Redesigning a nanobody against a bacterial GIY-YIG protein

The target is a bacterial GIY-YIG domain-containing protein.

Target sequence: MKSFYAYIMASKRNGTLYVGSTSDLIKRVWEHKNKVIPGFSARYNVHILVYYEVHETYIEAARREKRFKNWCRQWKLNLIEELNPEWRDLYEEICS

Starting nanobody sequence: EVQLVESGGGLVQAGGSLRLSCVASGIDKRIFPMAWYRQPPGNERDWVATISGKIADYADSVKGRFTVSRDNAKNTLYLQMNSLEPEDTATYYCWDLLRRIWGQGTLVTVSS

Every structure and every effect on binding described here is computed rather than measured.

Problem: In round 1, what does D57->E, a longer acidic side chain in the nanobody's CDR2 loop, do?

Solution: It is predicted to be tolerated, ranking about the same. D57 forms salt bridges with the target's R64 and R67 and rests against R67. Glutamate keeps all of this, which probably explains the tie. It also adds a hydrogen bond to target W71, while binder L97 loses contact with target H55. The starting design stays.

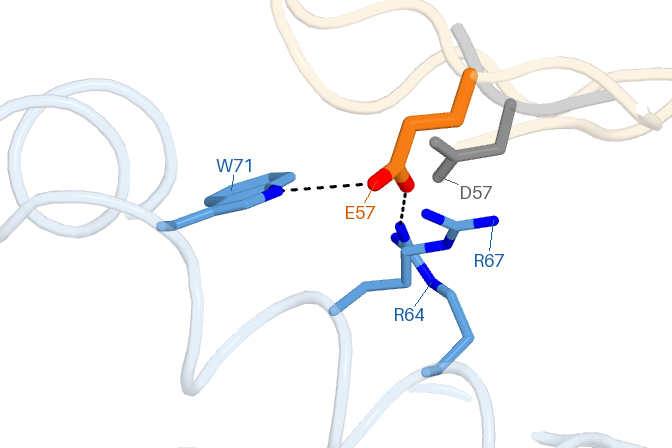
D57->E with target R64, R67 and W71; in the close-ups, the old side chain is gray, the new one orange and the target's residues blue. These views use one predicted model apiece and draw its polar contacts as dashes; some don't hold up in repeat predictions, and the text doesn't count them.

Problem: How does I55->F, which puts an aromatic ring in CDR2, fare?

Solution: It ranks worse. I55 lies against the target's W71 and W75, a natural setting for a hydrophobic side chain. The phenylalanine variant cannot be placed reliably on the target, so its contacts are unknown, but the ring may be too bulky for the spot. I55 stays.

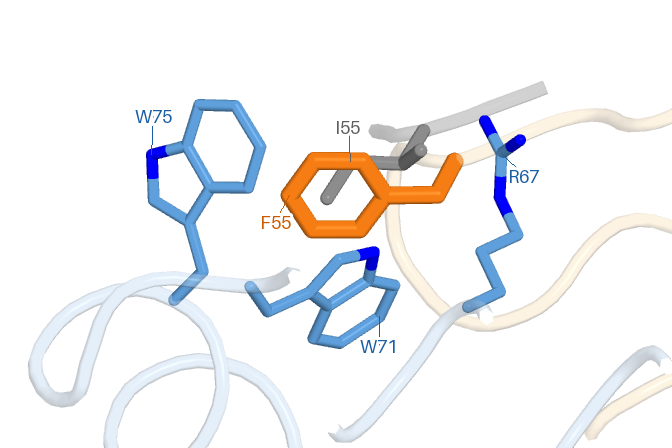
I55->F beside target R67, W71 and W75.

Problem: What happens with D57->Q, a neutral amide in CDR2?

Solution: Computed binding goes down sharply, and no trustworthy pose emerges. Glutamine cannot replace aspartate's salt bridges to target R64 and R67. Since the similarly sized glutamate is tolerated, the missing negative charge is the likely cause. D57 is retained.

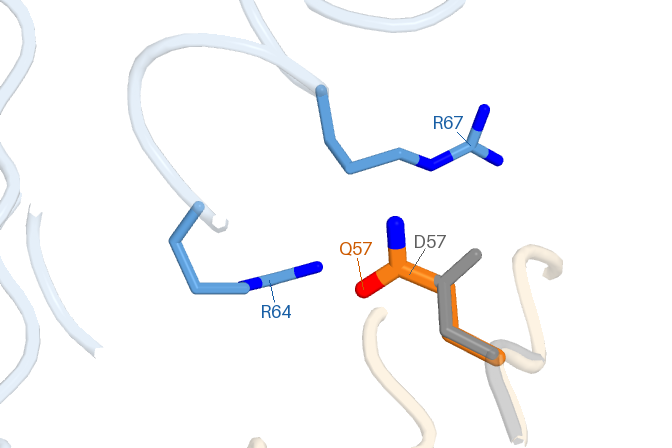
D57->Q laid onto the earlier design's pose, with target R64 and R67.

Problem: What is the effect of S52->A, which removes a hydroxyl from CDR2?

Solution: The predicted effect is neutral. Serine hydrogen-bonds to target R64 and touches W71, whereas alanine only grazes the target's Y51, R64 and L79. Elsewhere, the backbones of binder K54 and Y58 gain hydrogen bonds to target E82 and R67, respectively, while binder K63 comes close to the like-charged R67. These gains and losses may cancel, and S52 stays.

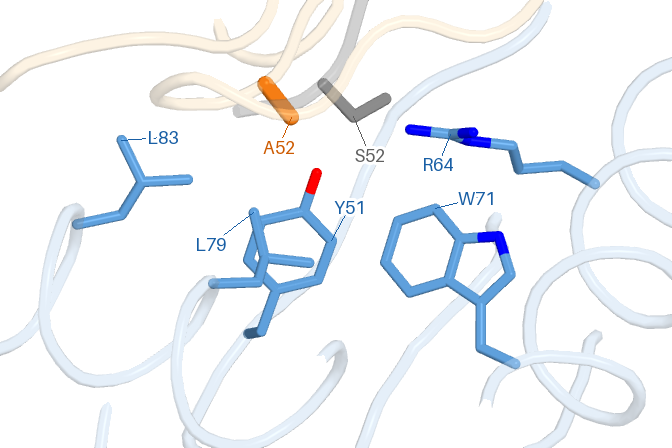
S52->A among target Y51, R64, W71, L79 and L83.

Problem: How does the design respond to K54->G, which deletes a CDR2 side chain?

Solution: It ranks better and becomes the best design so far. The lysine has no stable contact with the target, and glycine only brushes target E82, while binder W95 loses its packing against target V54. The contacts do not explain the gain, though glycine may let the loop adopt a more comfortable shape.

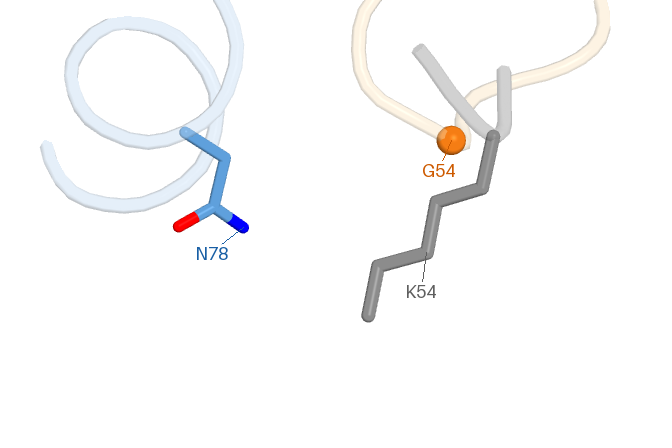
K54->G shown with target N78.

Problem: With G54 in place, what does I55->V do in CDR2?

Solution: The substitution is predicted to strengthen binding and is carried forward. Valine sits against target W71 and W75 just as isoleucine does. It is one carbon smaller and likewise branches next to the backbone, so it may supply the same hydrophobic contact with less crowding.

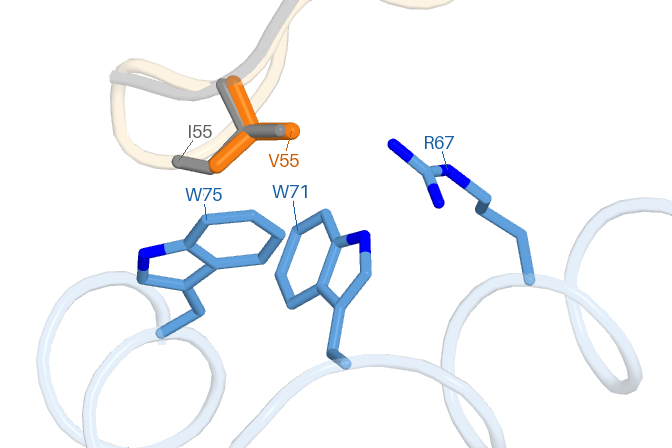
I55->V next to target R67, W71 and W75.

Problem: What about V55->L at the same position?

Solution: It ranks far worse, so V55 stays. Valine's packing against target W71 and W75 gives way to a complex too uncertain to interpret. Leucine is the same size as the original isoleucine but branches farther from the backbone, which suggests that shape matters here as well as bulk.

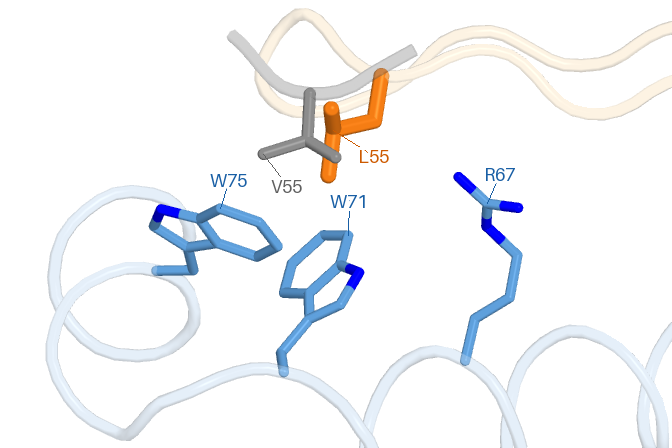
V55->L with target R67, W71 and W75.

Problem: How do P33->F in CDR1, V55->L in CDR2 and L98->I in CDR3 fare together?

Solution: The predicted effect is strongly negative, and none is kept. In the best design so far, P33 contacts target Y51 and L83, V55 meets the target's tryptophans, and L98 lies against target Y51, E53 and L83. The variant has no dependable pose to compare. V55->L is very damaging alone and could account for the result, so the other substitutions cannot be judged.

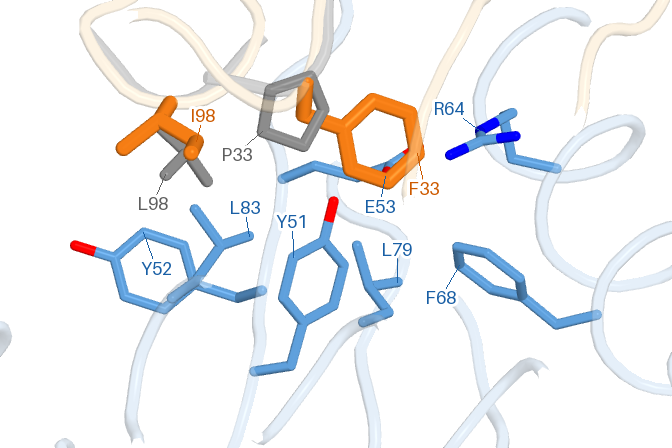
P33->F and L98->I laid onto the earlier design's pose, with target Y51, Y52, E53, R64, F68, L79 and L83.

Problem: What follows from L97->N, a polar replacement in CDR3?

Solution: Computed binding goes down. L97 makes a backbone-to-backbone hydrogen bond with V54, on a strand of the target. Asparagine preserves it, bonds to that backbone through its side chain too, and touches target E53. Binder N72 also gains a hydrogen bond to target E82. These added contacts do not explain the decline, although taking an amide out of water may cost more than they return. L97 stays.

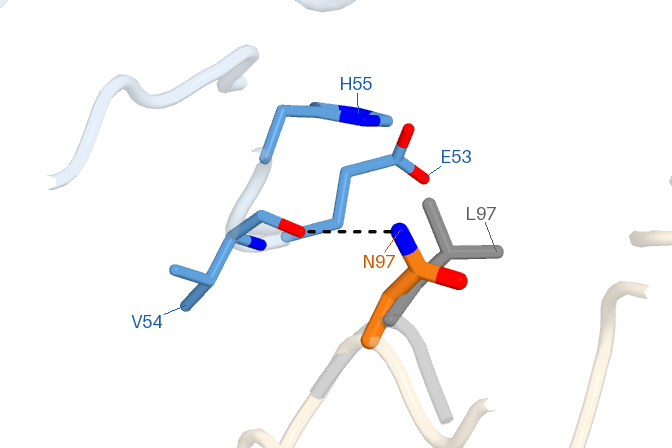
L97->N alongside target E53, V54 and H55.

Problem: How does P33->S in CDR1 compare with the best design so far?

Solution: It ranks far better and is adopted. Proline's packing against target Y51 and L83 is replaced by a hydrogen bond from serine to Y51, and the neighboring binder F32 gains contact with target E82. A small hydroxyl plausibly suits the tyrosine, and removing the proline ring may also let CDR1 settle differently.

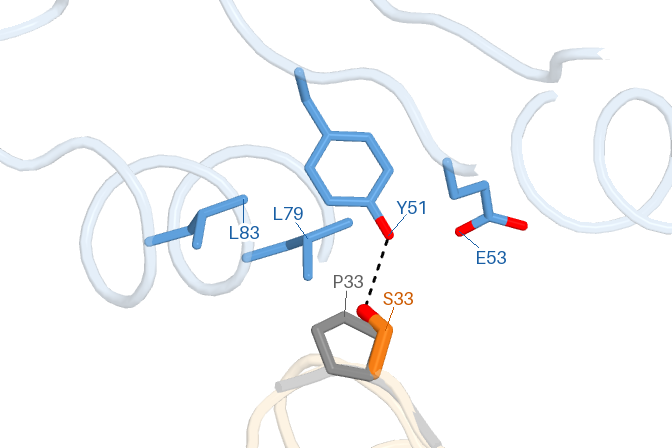
P33->S with target Y51, E53, L79 and L83.

Problem: Now that S33 is present, what does L97->N do in CDR3?

Solution: It is again predicted to weaken binding and is dropped. Here leucine rests against target E53 and H55 as well as bonding to the V54 backbone. Asparagine retains only the backbone bond, and binder W95 loses contact with target E56. Reduced packing is a reasonable explanation in this setting.

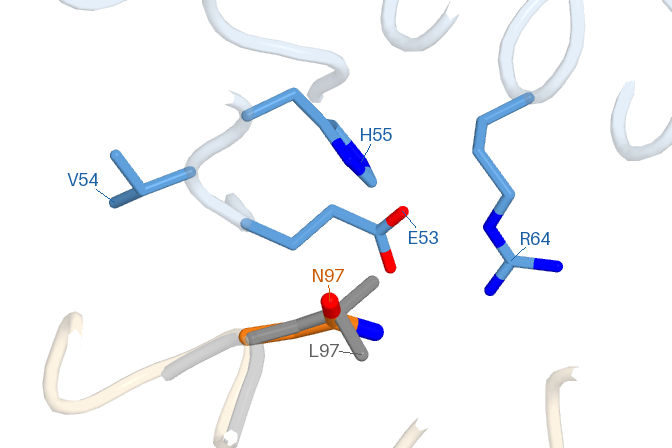
L97->N near target E53, V54, H55 and R64.

Problem: What comes of R100->L, which trades a charge for a hydrophobic group in CDR3?

Solution: The predicted effect is negative. Arginine hydrogen-bonds to target S3 and lies against target V54. Leucine maintains the V54 contact but has no polar group to offer S3, which may be the cost in this otherwise unchanged design. R100 is kept.

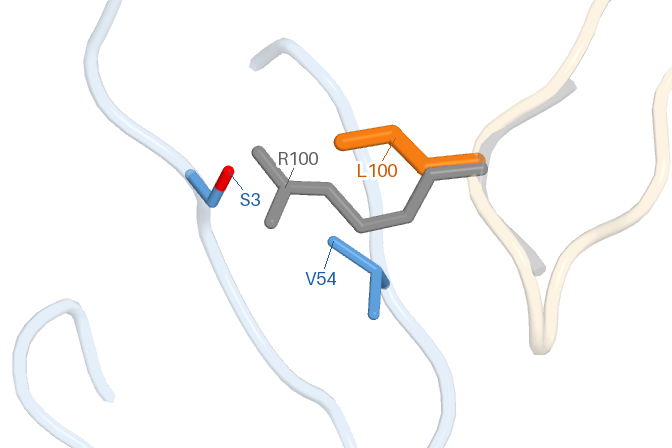
R100->L beside target S3 and V54.

Problem: What is the combined effect of S33->Q in CDR1, G53->E in CDR2 and L98->M in CDR3?

Solution: The set is predicted to be highly damaging and is discarded. Beforehand, S33 bonds to target Y51, G53 skims target L79 and E82, and L98 contacts target Y51, E53 and L83. Afterward, the nanobody's placement is uncertain. Glutamine might be too long, or the new glutamate might repel E82, but no single substitution can be blamed.

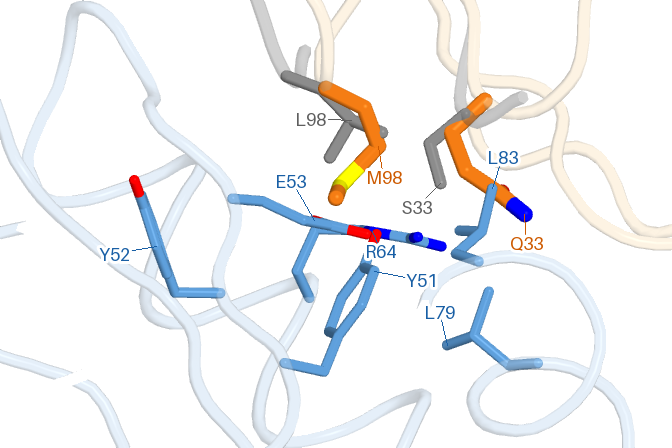
L98->M and S33->Q among target Y51, Y52, E53, R64, L79 and L83.

Problem: How does L98->Y in CDR3 fare on its own?

Solution: Computed binding is about unchanged. Leucine touches the target's Y51, E53 and L83. Tyrosine keeps L83, exchanges the others for target Y52 and reaches target E93 with a hydrogen bond. There seems to be room for a ring here, but with no clear gain, L98 stays.

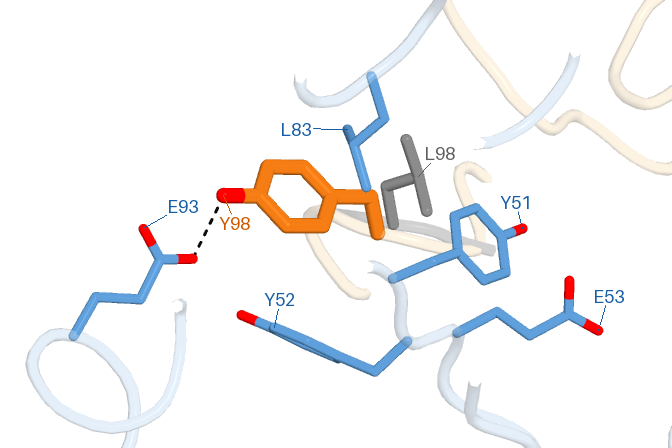
L98->Y with target Y51, Y52, E53, L83 and E93.

Problem: What does S52->R, a long, positively charged side chain in CDR2, do?

Solution: It ranks far worse and is not kept. Serine hydrogen-bonds to target R64, while the arginine variant finds no convincing position on the target. Given that alanine is tolerated in round 4, the likely trouble is bulk, repulsion from the target's R64 and R67, or both.

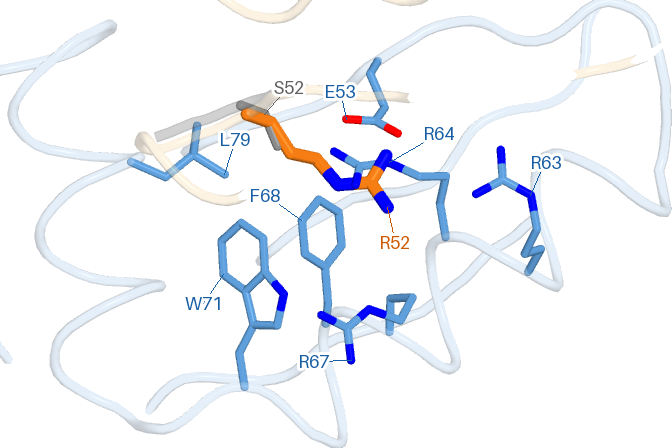
S52->R laid onto the earlier design's pose, with target E53, R63, R64, R67, F68, W71 and L79.

Problem: How does L97->V, a shorter hydrophobic residue in CDR3, affect the ranking?

Solution: The design ranks worse, leaving L97 in place. Valine reproduces leucine's packing against target E53 and H55 and its backbone bond to V54, so its own contacts offer no explanation. Binder W95 does lose contact with target E56, as in round 11, which hints at an indirect effect on the loop.

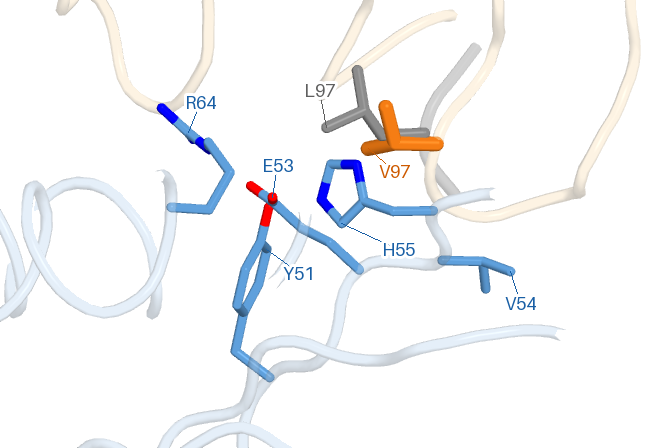
L97->V near target Y51, E53, V54, H55 and R64.

Problem: What happens when G53->R adds a side chain to CDR2?

Solution: It is predicted to weaken binding greatly, so G53 stays. Glycine makes only glancing contact with target L79 and E82, and the variant yields no reliable complex. Arginine could in principle pair with E82, but there may be too little room, or the loop may depend on glycine's flexibility.

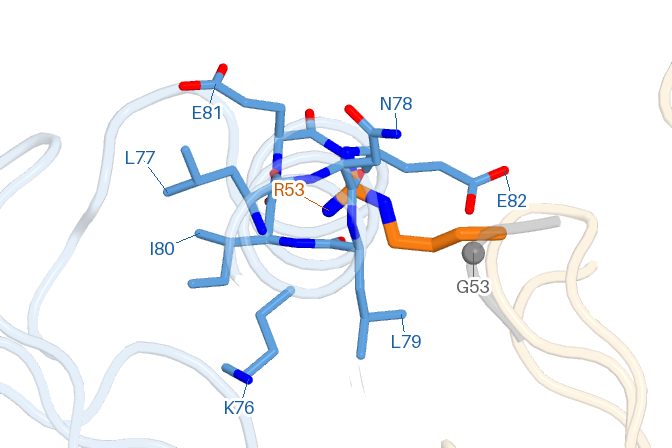
G53->R laid onto the earlier design's pose, with target residues K76 through E82.

Problem: How does V55->L in CDR2 behave in the design carrying S33?

Solution: Computed binding goes down, though the drop is smaller than in round 7. This time leucine can be placed, and it meets target W71 and W75 just as valine does. The unchanged partners do not explain the loss, but it fits a preference for a compact side chain branched near the backbone. V55 is retained.

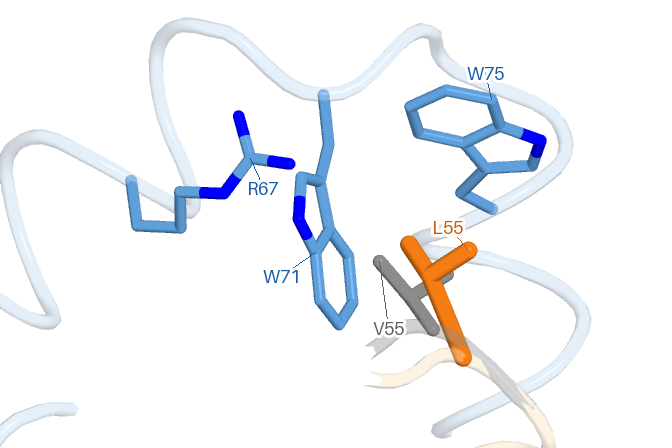
V55->L beside target R67, W71 and W75.

Problem: What do F32->V in CDR1 and L97->N and R100->G in CDR3 do together?

Solution: The combination is predicted to be advantageous, and all three are kept. V32 retains phenylalanine's contact with target E82 but gives up L83. N97 holds on to target E53 and the V54 backbone bond while losing H55. G100 loses arginine's bond to target S3 and scarcely reaches V54. Elsewhere, binder S33 gains a hydrogen bond to target E53, binder S52 gains packing against target W71 and L79, and binder L98 loses contact with E53.

Smaller side chains may let the loops settle more favorably, but no single substitution earns the credit. L97->N ranks worse both times it is tried alone, so its companions may either outweigh its cost or change its surroundings.

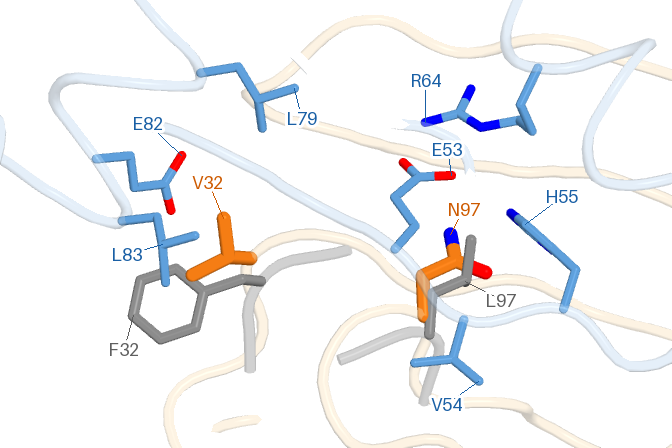
L97->N and F32->V with target E53, V54, H55, R64, L79, E82 and L83.

That round gives the best design overall, which ranks far better than the start and carries F32->V, P33->S, K54->G, I55->V, L97->N and R100->G.

Final nanobody sequence: EVQLVESGGGLVQAGGSLRLSCVASGIDKRIVSMAWYRQPPGNERDWVATISGGVADYADSVKGRFTVSRDNAKNTLYLQMNSLEPEDTATYYCWDNLRGIWGQGTLVTVSS

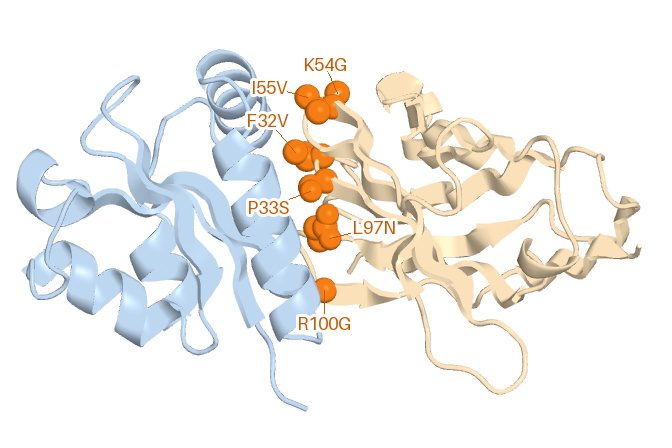
The whole final complex, with the target in pale blue, the binder in pale orange and the side chains that differ from the start as orange spheres.

So what does this target want from a binder? Along its helices, the predictions favor a compact CDR2 with an acidic side chain at position 57. Aspartate or glutamate suits the target's R64 and R67, with the R67 salt bridge persisting in the final design. Valine is the preferred residue tried at binder position 55, against target W71 and W75. Binder position 52 accepts serine or alanine, and glycine is favored at 53 and 54.

Along the target's strands, the predictions favor a small hydrogen-bonding residue at binder position 33, where serine brings the largest single gain and ultimately reaches target Y51 and E53. Leucine or tyrosine at binder position 98 covers target L83. Binder position 97 pairs its backbone with target V54. Leucine outranks the single substitutions tried there, and asparagine comes out ahead only alongside V32 and G100.

Several unchanged nanobody residues also carry the modelled interface, though no round tests them. Framework Y37 and W102 hydrogen-bond to target E60 and E56, respectively, framework W47 rests against target R63, and framework R70 forms a salt bridge with target E82. In CDR3, W95 bonds to the backbone of target V54.

The predictions disfavor a neutral amide at binder position 57, arginine at 52 or 53, leucine or phenylalanine at 55, and a lone change to leucine at 100. Overall, they favor small, well-placed side chains in the loops over added bulk.